User: What surface of the target, a STAS domain-containing protein from Pseudomonadota, does this 94-residue minibinder cover?

Target: MNGKNAQMFEIQLGPSGEVVMAGRLDATQCDGALRFLEAVAAPRVIDLARLEYIASSGLRVFLLTQKRVRGSGAGLRLINVPPQIHDIFRYAGFDRIIDMSRAAG

Starting binder: MDREELRRRFFEEARRLLEEGFRRFAPGLSPEQRAERERRAAEVAERVARLADSLEVAITYYRRALVFVLGGDEEMVEEVLGDLRELRDRRRRQ

This is the structural model for those sequences.
Amino acid sequence: MNGKNAQMFEIQLGPSGEVVMAGRLDATQCDGALRFLEAVAAPRVIDLARLEYIASSGLRVFLLTQKRVRGSGAGLRLINVPPQIHDIFRYAGFDRIIDMSRAAG
Amino acid sequence: MDREELRRRFFEEARRLLEEGFRRFAPGLSPEQRAERERRAAEVAERVARLADSLEVAITYYRRALVFVLGGDEEMVEEVLGDLRELRDRRRRQ
């Protein structure tokens, strides 16, 4: 991302009730993403197919959401995780505490 | 493994993990920013070493904390260390 156009971060509900994230989840977007997920009743699946970037601090969104969802007896699942995003989760060991599957590839 | 050997092996690995973390997640820090992150990372490593009961646990939680140390997110560093403390407390109850 050599200073070219950063894609806007977007987060929304998909047609099946999954949460869809796209673009760049940087440090400035984290509070908004967390607020969105807090407003969603029982977020269980997050589709990351179009997520292009996550700042190291952006992992807080997933960690805090997982802890909240587990507190209510459910589990968070990340699907279509792009390889570069998956590598970030693996470095931090979050793939051992959050259920996730990689994008086909 | 006794506590002294655990600490010694952990701090050897912690140095490597920190360098890898800088290369992967924070290549653009100024020298002053890097030094500050290194100092904070050392403080976190000491806390992990005191809380963890095995090398595997120490390494796991230090890696988790490092992504937040390198991003300067102190609230999340404390969250990760709190998780480690909770893990230790559960294991002592069992």

Expert: It covers a mostly helical patch. One stretch of the target, from Ser56 to Lys67, mixes leucines with positive charges, while another, from Asp87 to Ile97, includes the aromatic Tyr91 and Phe94. Nothing here is measured: the structures and all effects on binding are a model's predictions.

User: The first round is R64L, in the binder's helix 3, where Arg64 rests against the target's Phe94 and Ile97. What happens?

Expert: Computed binding goes up, and this becomes the running best. Leucine keeps those contacts and adds a backbone-to-backbone hydrogen bond with the target's Ala92. Elsewhere, the binder's Arg24 gains a salt bridge to the target's Asp87, while its Val67 loses a hydrogen bond to the target's Ser56. A nonpolar side chain probably suits these greasy neighbours better than a charged one.

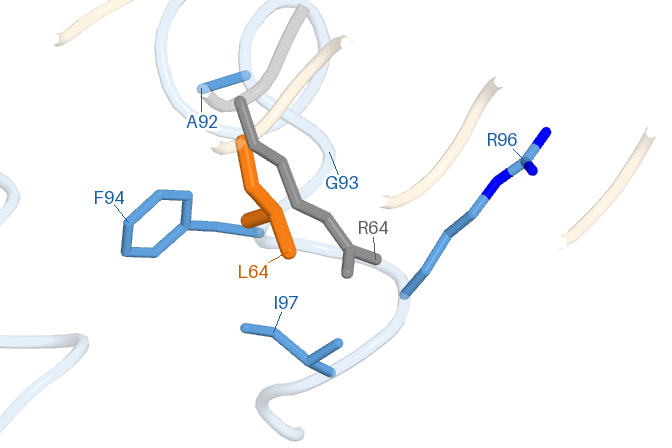
R64L beside the target's Ala92, Phe94 and Ile97, with the old side chain gray, the new one orange and target residues blue. In every panel, a dashed line is a polar contact in that particular model; the text follows the consensus of the predictions, so the two can differ.

User: What about V67P? The binder's Val67, also in helix 3, touches the target's Leu59 and Ala92.

Expert: The design is more likely to bind, by the model, so proline joins Leu64 in the running best. It touches the same residues, while the binder's Phe25 reaches the target's Leu59 and the binder's Leu64 leaves the target's Ile97. Proline often disrupts helices, but here its compact ring may settle the local fit. The contacts alone don't explain the gain.

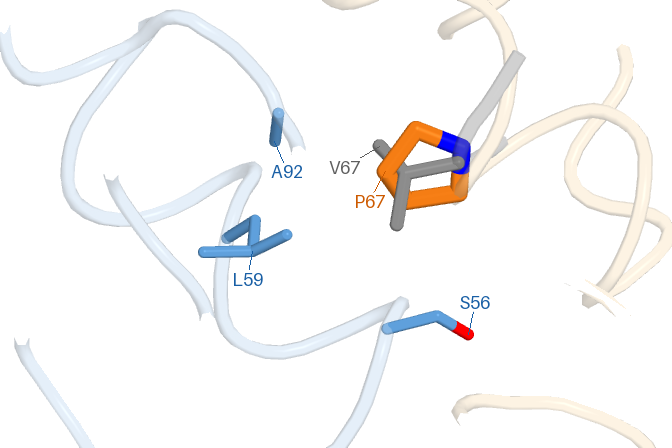
V67P with the target's Ser56, Leu59 and Ala92.

User: E74R reverses a charge in helix 4, where the binder's Glu74 has no lasting target contact. Does it matter?

Expert: It is predicted to be harmless, with no gain, and is not kept. Arginine finds no steady partner either, which probably explains the indifference.

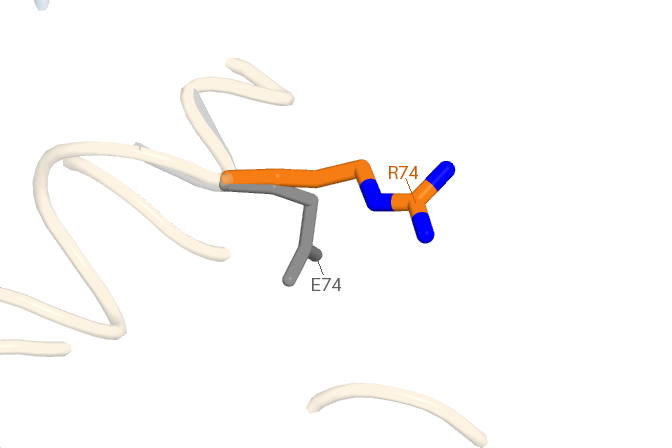
E74R, with no target residue near enough to draw.

User: And L64Q? The binder's Leu64 lies against the target's Phe94 and shares that backbone hydrogen bond with Ala92.

Expert: Computed binding goes down sharply, so leucine stays. The model no longer places the binder with confidence, so new contacts cannot be described. Glutamine is near leucine's size but ends in a polar amide. Since arginine also does less well than leucine, the site appears to prefer a hydrocarbon side chain, though that doesn't explain why glutamine fares so badly.

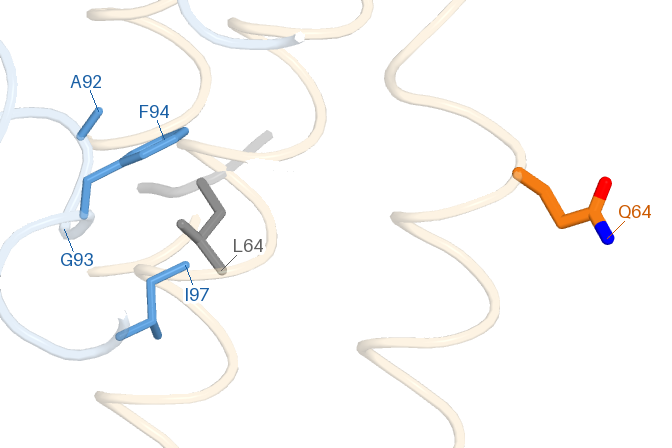
L64Q laid onto the earlier design's pose, with the target's Ala92, Gly93, Phe94 and Ile97.

User: In the running best, Glu75 of helix 4 forms a salt bridge with the target's Arg60. What does E75M do?

Expert: Computed binding holds about level, and the running best stands. Methionine makes no steady target contact, so the bridge seems dispensable, perhaps because surrounding water weakens such charge pairs.

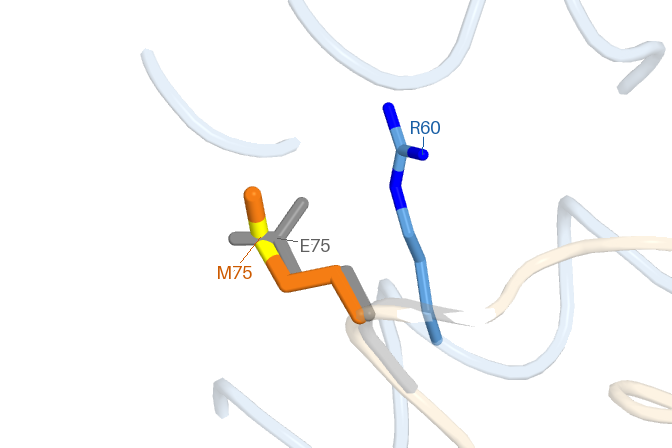
E75M near the target's Arg60.

User: How does E75D compare, with a shorter acid replacing the glutamate that pairs with the target's Arg60?

Expert: The binder is about as likely to bind, by the model, and Glu75 remains. Aspartate keeps the charge but has no lasting contact, presumably for lack of reach. Both substitutions suggest that this position contributes little.

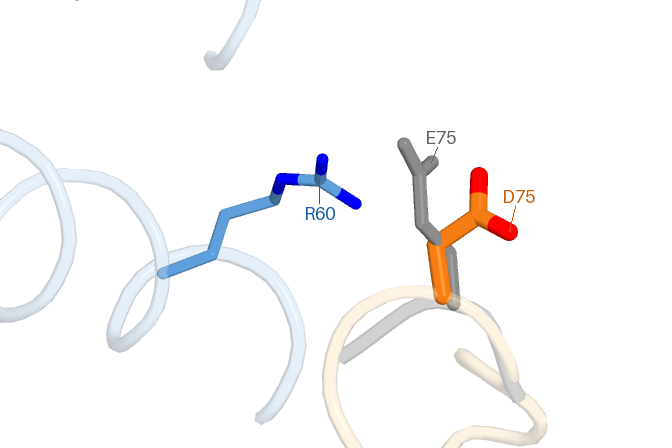
E75D near the target's Arg60.

User: Next is R24L, in helix 1. The binder's Arg24 pairs with the target's Asp87 and leans on Tyr91.

Expert: The substitution is predicted to be harmless but no help, and is set aside. Leucine cannot form the salt bridge, yet still lies against the target's Tyr91. Arginine's hydrocarbon stem may be as useful here as its charged tip.

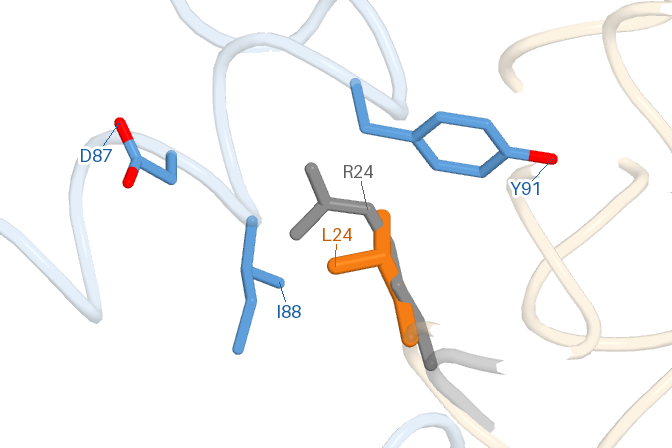
R24L with the target's Asp87, Ile88 and Tyr91.

User: What follows from E79I? The binder's Glu79, in helix 4, touches the target's Leu64 and forms a salt bridge with Lys67.

Expert: There is little change in computed binding, so Glu79 stays. Isoleucine rests against the target's Lys67 instead. The binder's Leu64 regains the target's Ile97, while the binder's Arg63 loses a hydrogen bond to the target's Arg90 backbone. These gains and losses may roughly cancel.

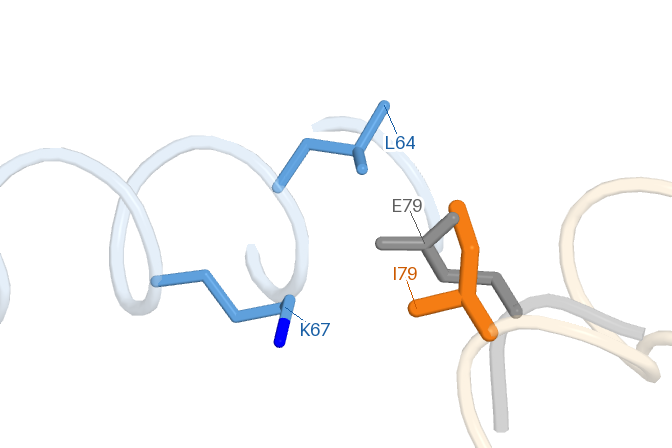
E79I with the target's Leu64 and Lys67.

User: F25Y adds a hydroxyl in helix 1, where the binder's Phe25 sits among the target's Ser56, Leu59, Ile88 and Tyr91. What is the result?

Expert: The design is far less likely to bind, by the model, and phenylalanine is retained. Tyrosine touches the target's Ser56 and Tyr91 but not Leu59 or Ile88, and the binder's Arg63 comes away from the target's Ala92. The hydroxyl probably crowds a largely nonpolar pocket, or is buried without a good hydrogen-bonding partner.

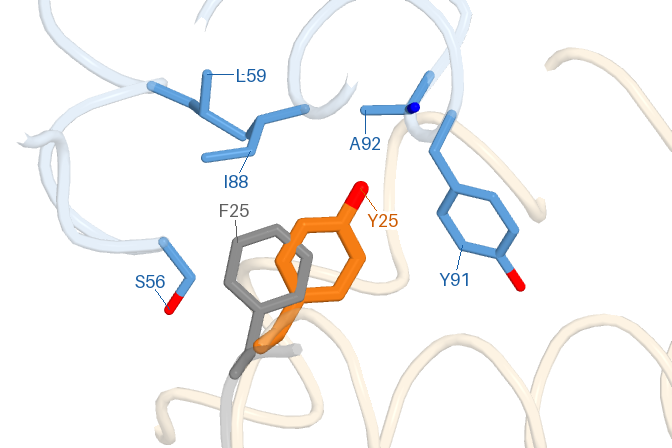
F25Y with the target's Ser56, Leu59, Ile88, Tyr91 and Ala92.

User: How about T60L? The binder's Thr60, in helix 3, only grazes the target's Arg96.

Expert: This one is predicted to be helpful, and the running best now carries Leu60, Leu64 and Pro67. The new leucine settles against the target's Gly93 and Arg96, and the binder's Leu64 again reaches the target's Ile97. Glycine has no side chain, so it leaves a surface that the longer, nonpolar leucine can plausibly cover better than threonine.

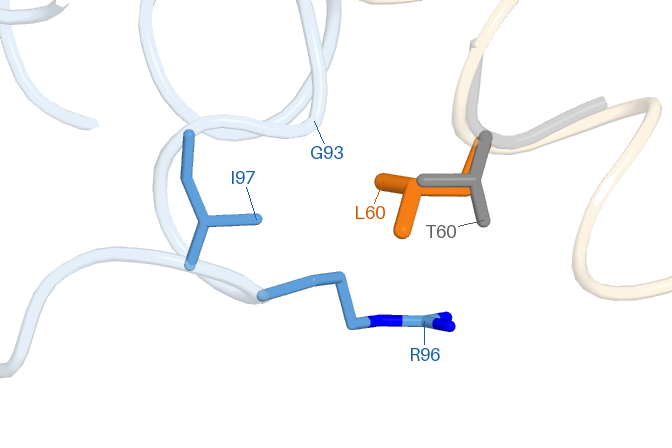
T60L with the target's Gly93, Arg96 and Ile97.

User: One helical turn along comes R63I. The binder's Arg63 hydrogen-bonds to the backbone of the target's Tyr91 and touches Ala92 and Gly93.

Expert: It is predicted to be very harmful, so arginine stays. Isoleucine still touches the target's Ala92 and Gly93, but its side chain cannot donate a hydrogen bond. The binder's Arg24 also loses the target's Asp87, and the binder's Leu64 loses its backbone bond to the target's Ala92. Arginine likely acts as a polar anchor that keeps its neighbours aligned.

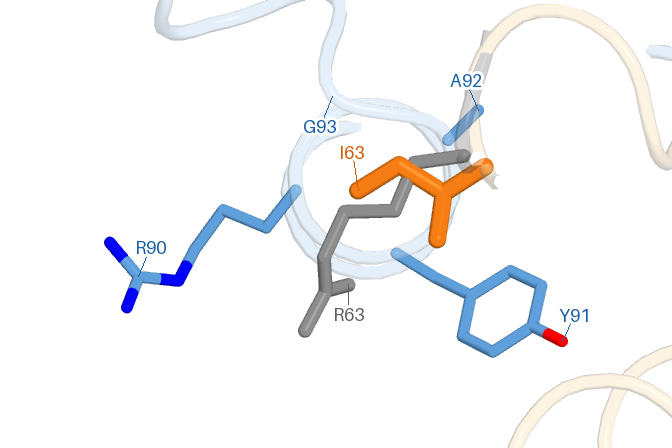
R63I with the target's Arg90, Tyr91, Ala92 and Gly93.

User: What does D83T do in helix 4? The binder's Asp83 lies against the target's Lys67 and forms a salt bridge with it.

Expert: Computed binding barely moves, and the substitution is dropped. Threonine just brushes the target's Lys67, while the binder's Phe68 picks up the target's Leu63. The binder's Glu79 also pairs with that lysine, which may make Asp83 redundant.

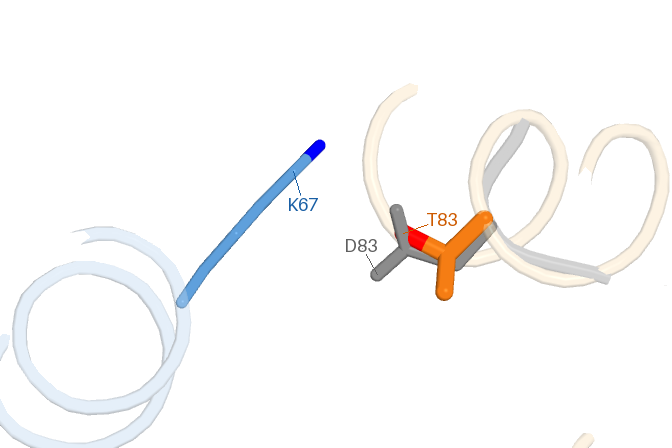
D83T near the target's Lys67.

User: And F68L, in helix 3? The binder's Phe68 presses against the target's Leu59 and Arg60.

Expert: Computed binding goes down, so the running best keeps Phe68. Leucine only skims the target's Ser56, Arg60 and Leu63. The binder's Leu17 and Pro67 gain packing against the target's Tyr91, but its Pro67, Glu79 and Asp83 lose packing against the target's Ala92, Leu64 and Lys67, respectively. The broad ring probably fills space that leucine cannot, helping to seat the surrounding interface.

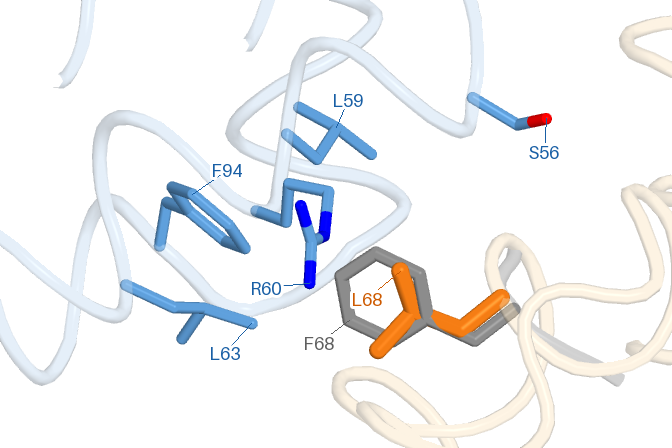
F68L with the target's Ser56, Leu59, Arg60, Leu63 and Phe94.

User: F25L makes the same exchange in helix 1, where the binder's Phe25 now touches the target's Ser56, Ile88 and Tyr91. How does it fare?

Expert: It is predicted to be harmless, without improving on the running best, and is not adopted. Leucine keeps the target's Ser56 and Tyr91 but misses Ile88. The binder's Phe68 gains the target's Leu63, and its Arg24 loses the bridge to the target's Asp87. Tyrosine also misses Ile88, so its large penalty more likely comes from its extra length or polarity than from that lost contact.

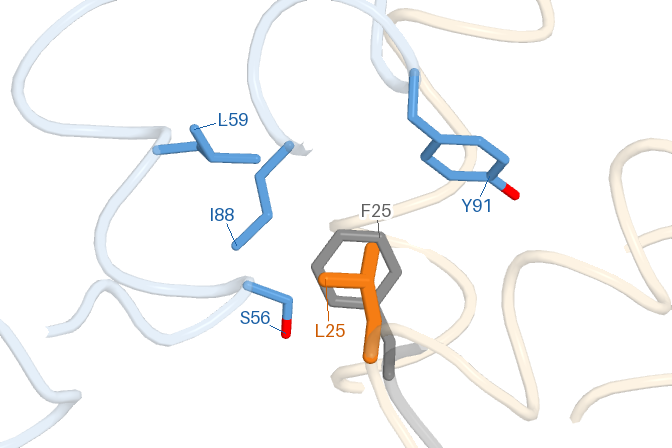
F25L with the target's Ser56, Leu59, Ile88 and Tyr91.

User: What does R24L do now that the binder carries Leu60? Its Arg24 still pairs with the target's Asp87 and rests on Tyr91.

Expert: Once more the design is about as likely to bind, by the model, and Arg24 stays. This time leucine touches the target's Ile88 as well as Tyr91. Nonpolar contact seems able to stand in for the salt bridge, without surpassing it.

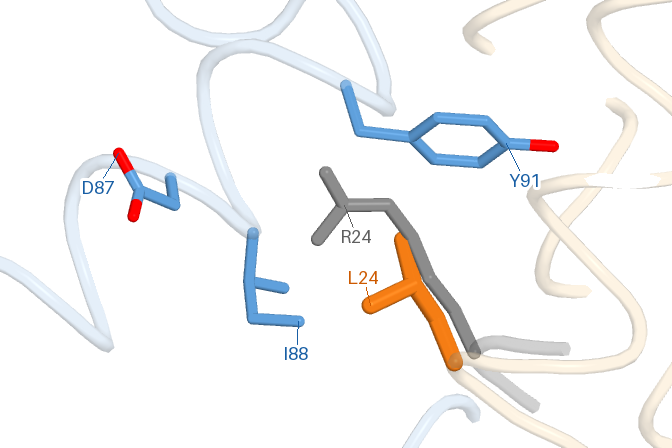
R24L with the target's Asp87, Ile88 and Tyr91.

User: D73E lengthens an acid in the loop before helix 4, where the binder's Asp73 forms a salt bridge with the target's Arg60. Any effect?

Expert: Computed binding is essentially unchanged, as is the running best. Glutamate lies against the target's Ser57 instead, and the binder's Glu75 also loses its bridge to the target's Arg60. Apparently neither charge pair is essential.

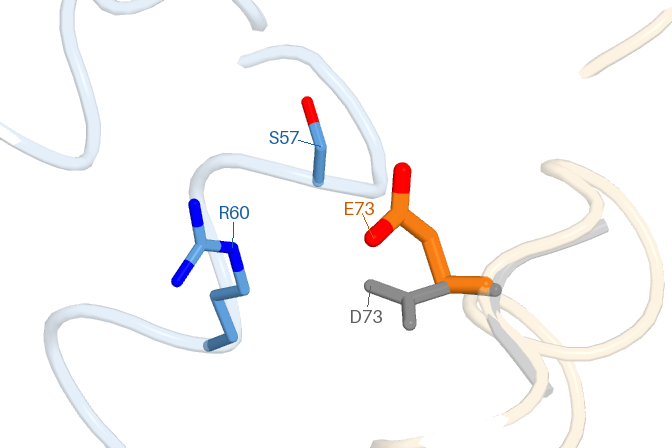
D73E with the target's Ser57 and Arg60.

User: What about F10L? The binder's Phe10, in helix 1, has no sustained contact with the target.

Expert: The substitution is predicted to be harmless, brings no advantage and is left out. Leucine makes no steady target contact either, and probably preserves enough nonpolar bulk for the binder's own fold.

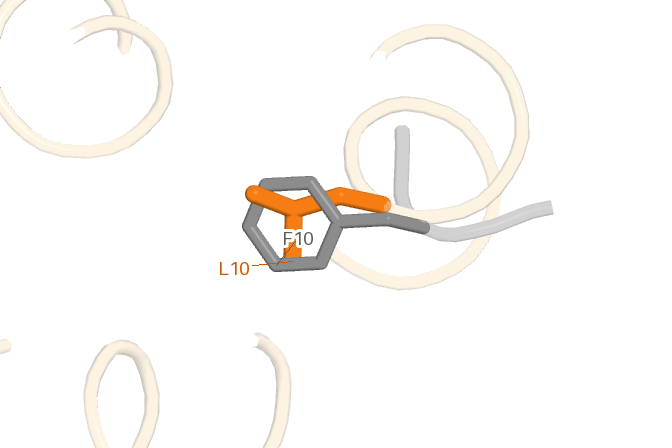
F10L, with no target residue close enough to show.

User: Which design is best overall?

Expert: The one combining R64L, V67P and T60L, all in helix 3. It is far more likely to bind than the starting design, by the model, and its interface is predicted with confidence.

Final binder: MDREELRRRFFEEARRLLEEGFRRFAPGLSPEQRAERERRAAEVAERVARLADSLEVAILYYRLALPFVLGGDEEMVEEVLGDLRELRDRRRRQ

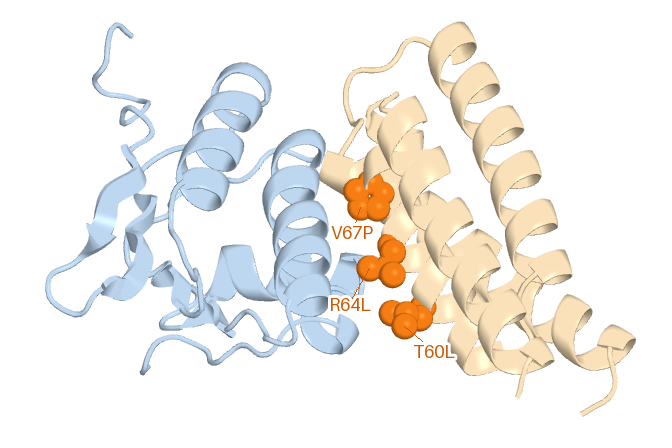
The whole final complex, with the target pale blue, the binder pale orange and side chains that differ from the start as orange spheres.

User: So what does this target want from a binder?

Expert: The predictions favor a close, mostly nonpolar fit built on helix 3. That means leucines at binder positions 60 and 64, covering the target's Gly93, Phe94, Arg96 and Ile97, a compact proline at 67 against the target's Leu59 and Ala92, and phenylalanine at 68 over the target's Leu59 and Arg60. Among these, binder position 63 favors arginine, which can hydrogen-bond to the target's Tyr91 backbone. In helix 1, position 25 takes phenylalanine or leucine beside that same tyrosine.

The predictions argue against polar side chains at binder position 64, tyrosine at 25, isoleucine at 63 and shrinking 68 to leucine. The salt bridges from binder positions 24, 73, 75, 79 and 83 can each be given up with little change in computed binding, though removing them all together is untested.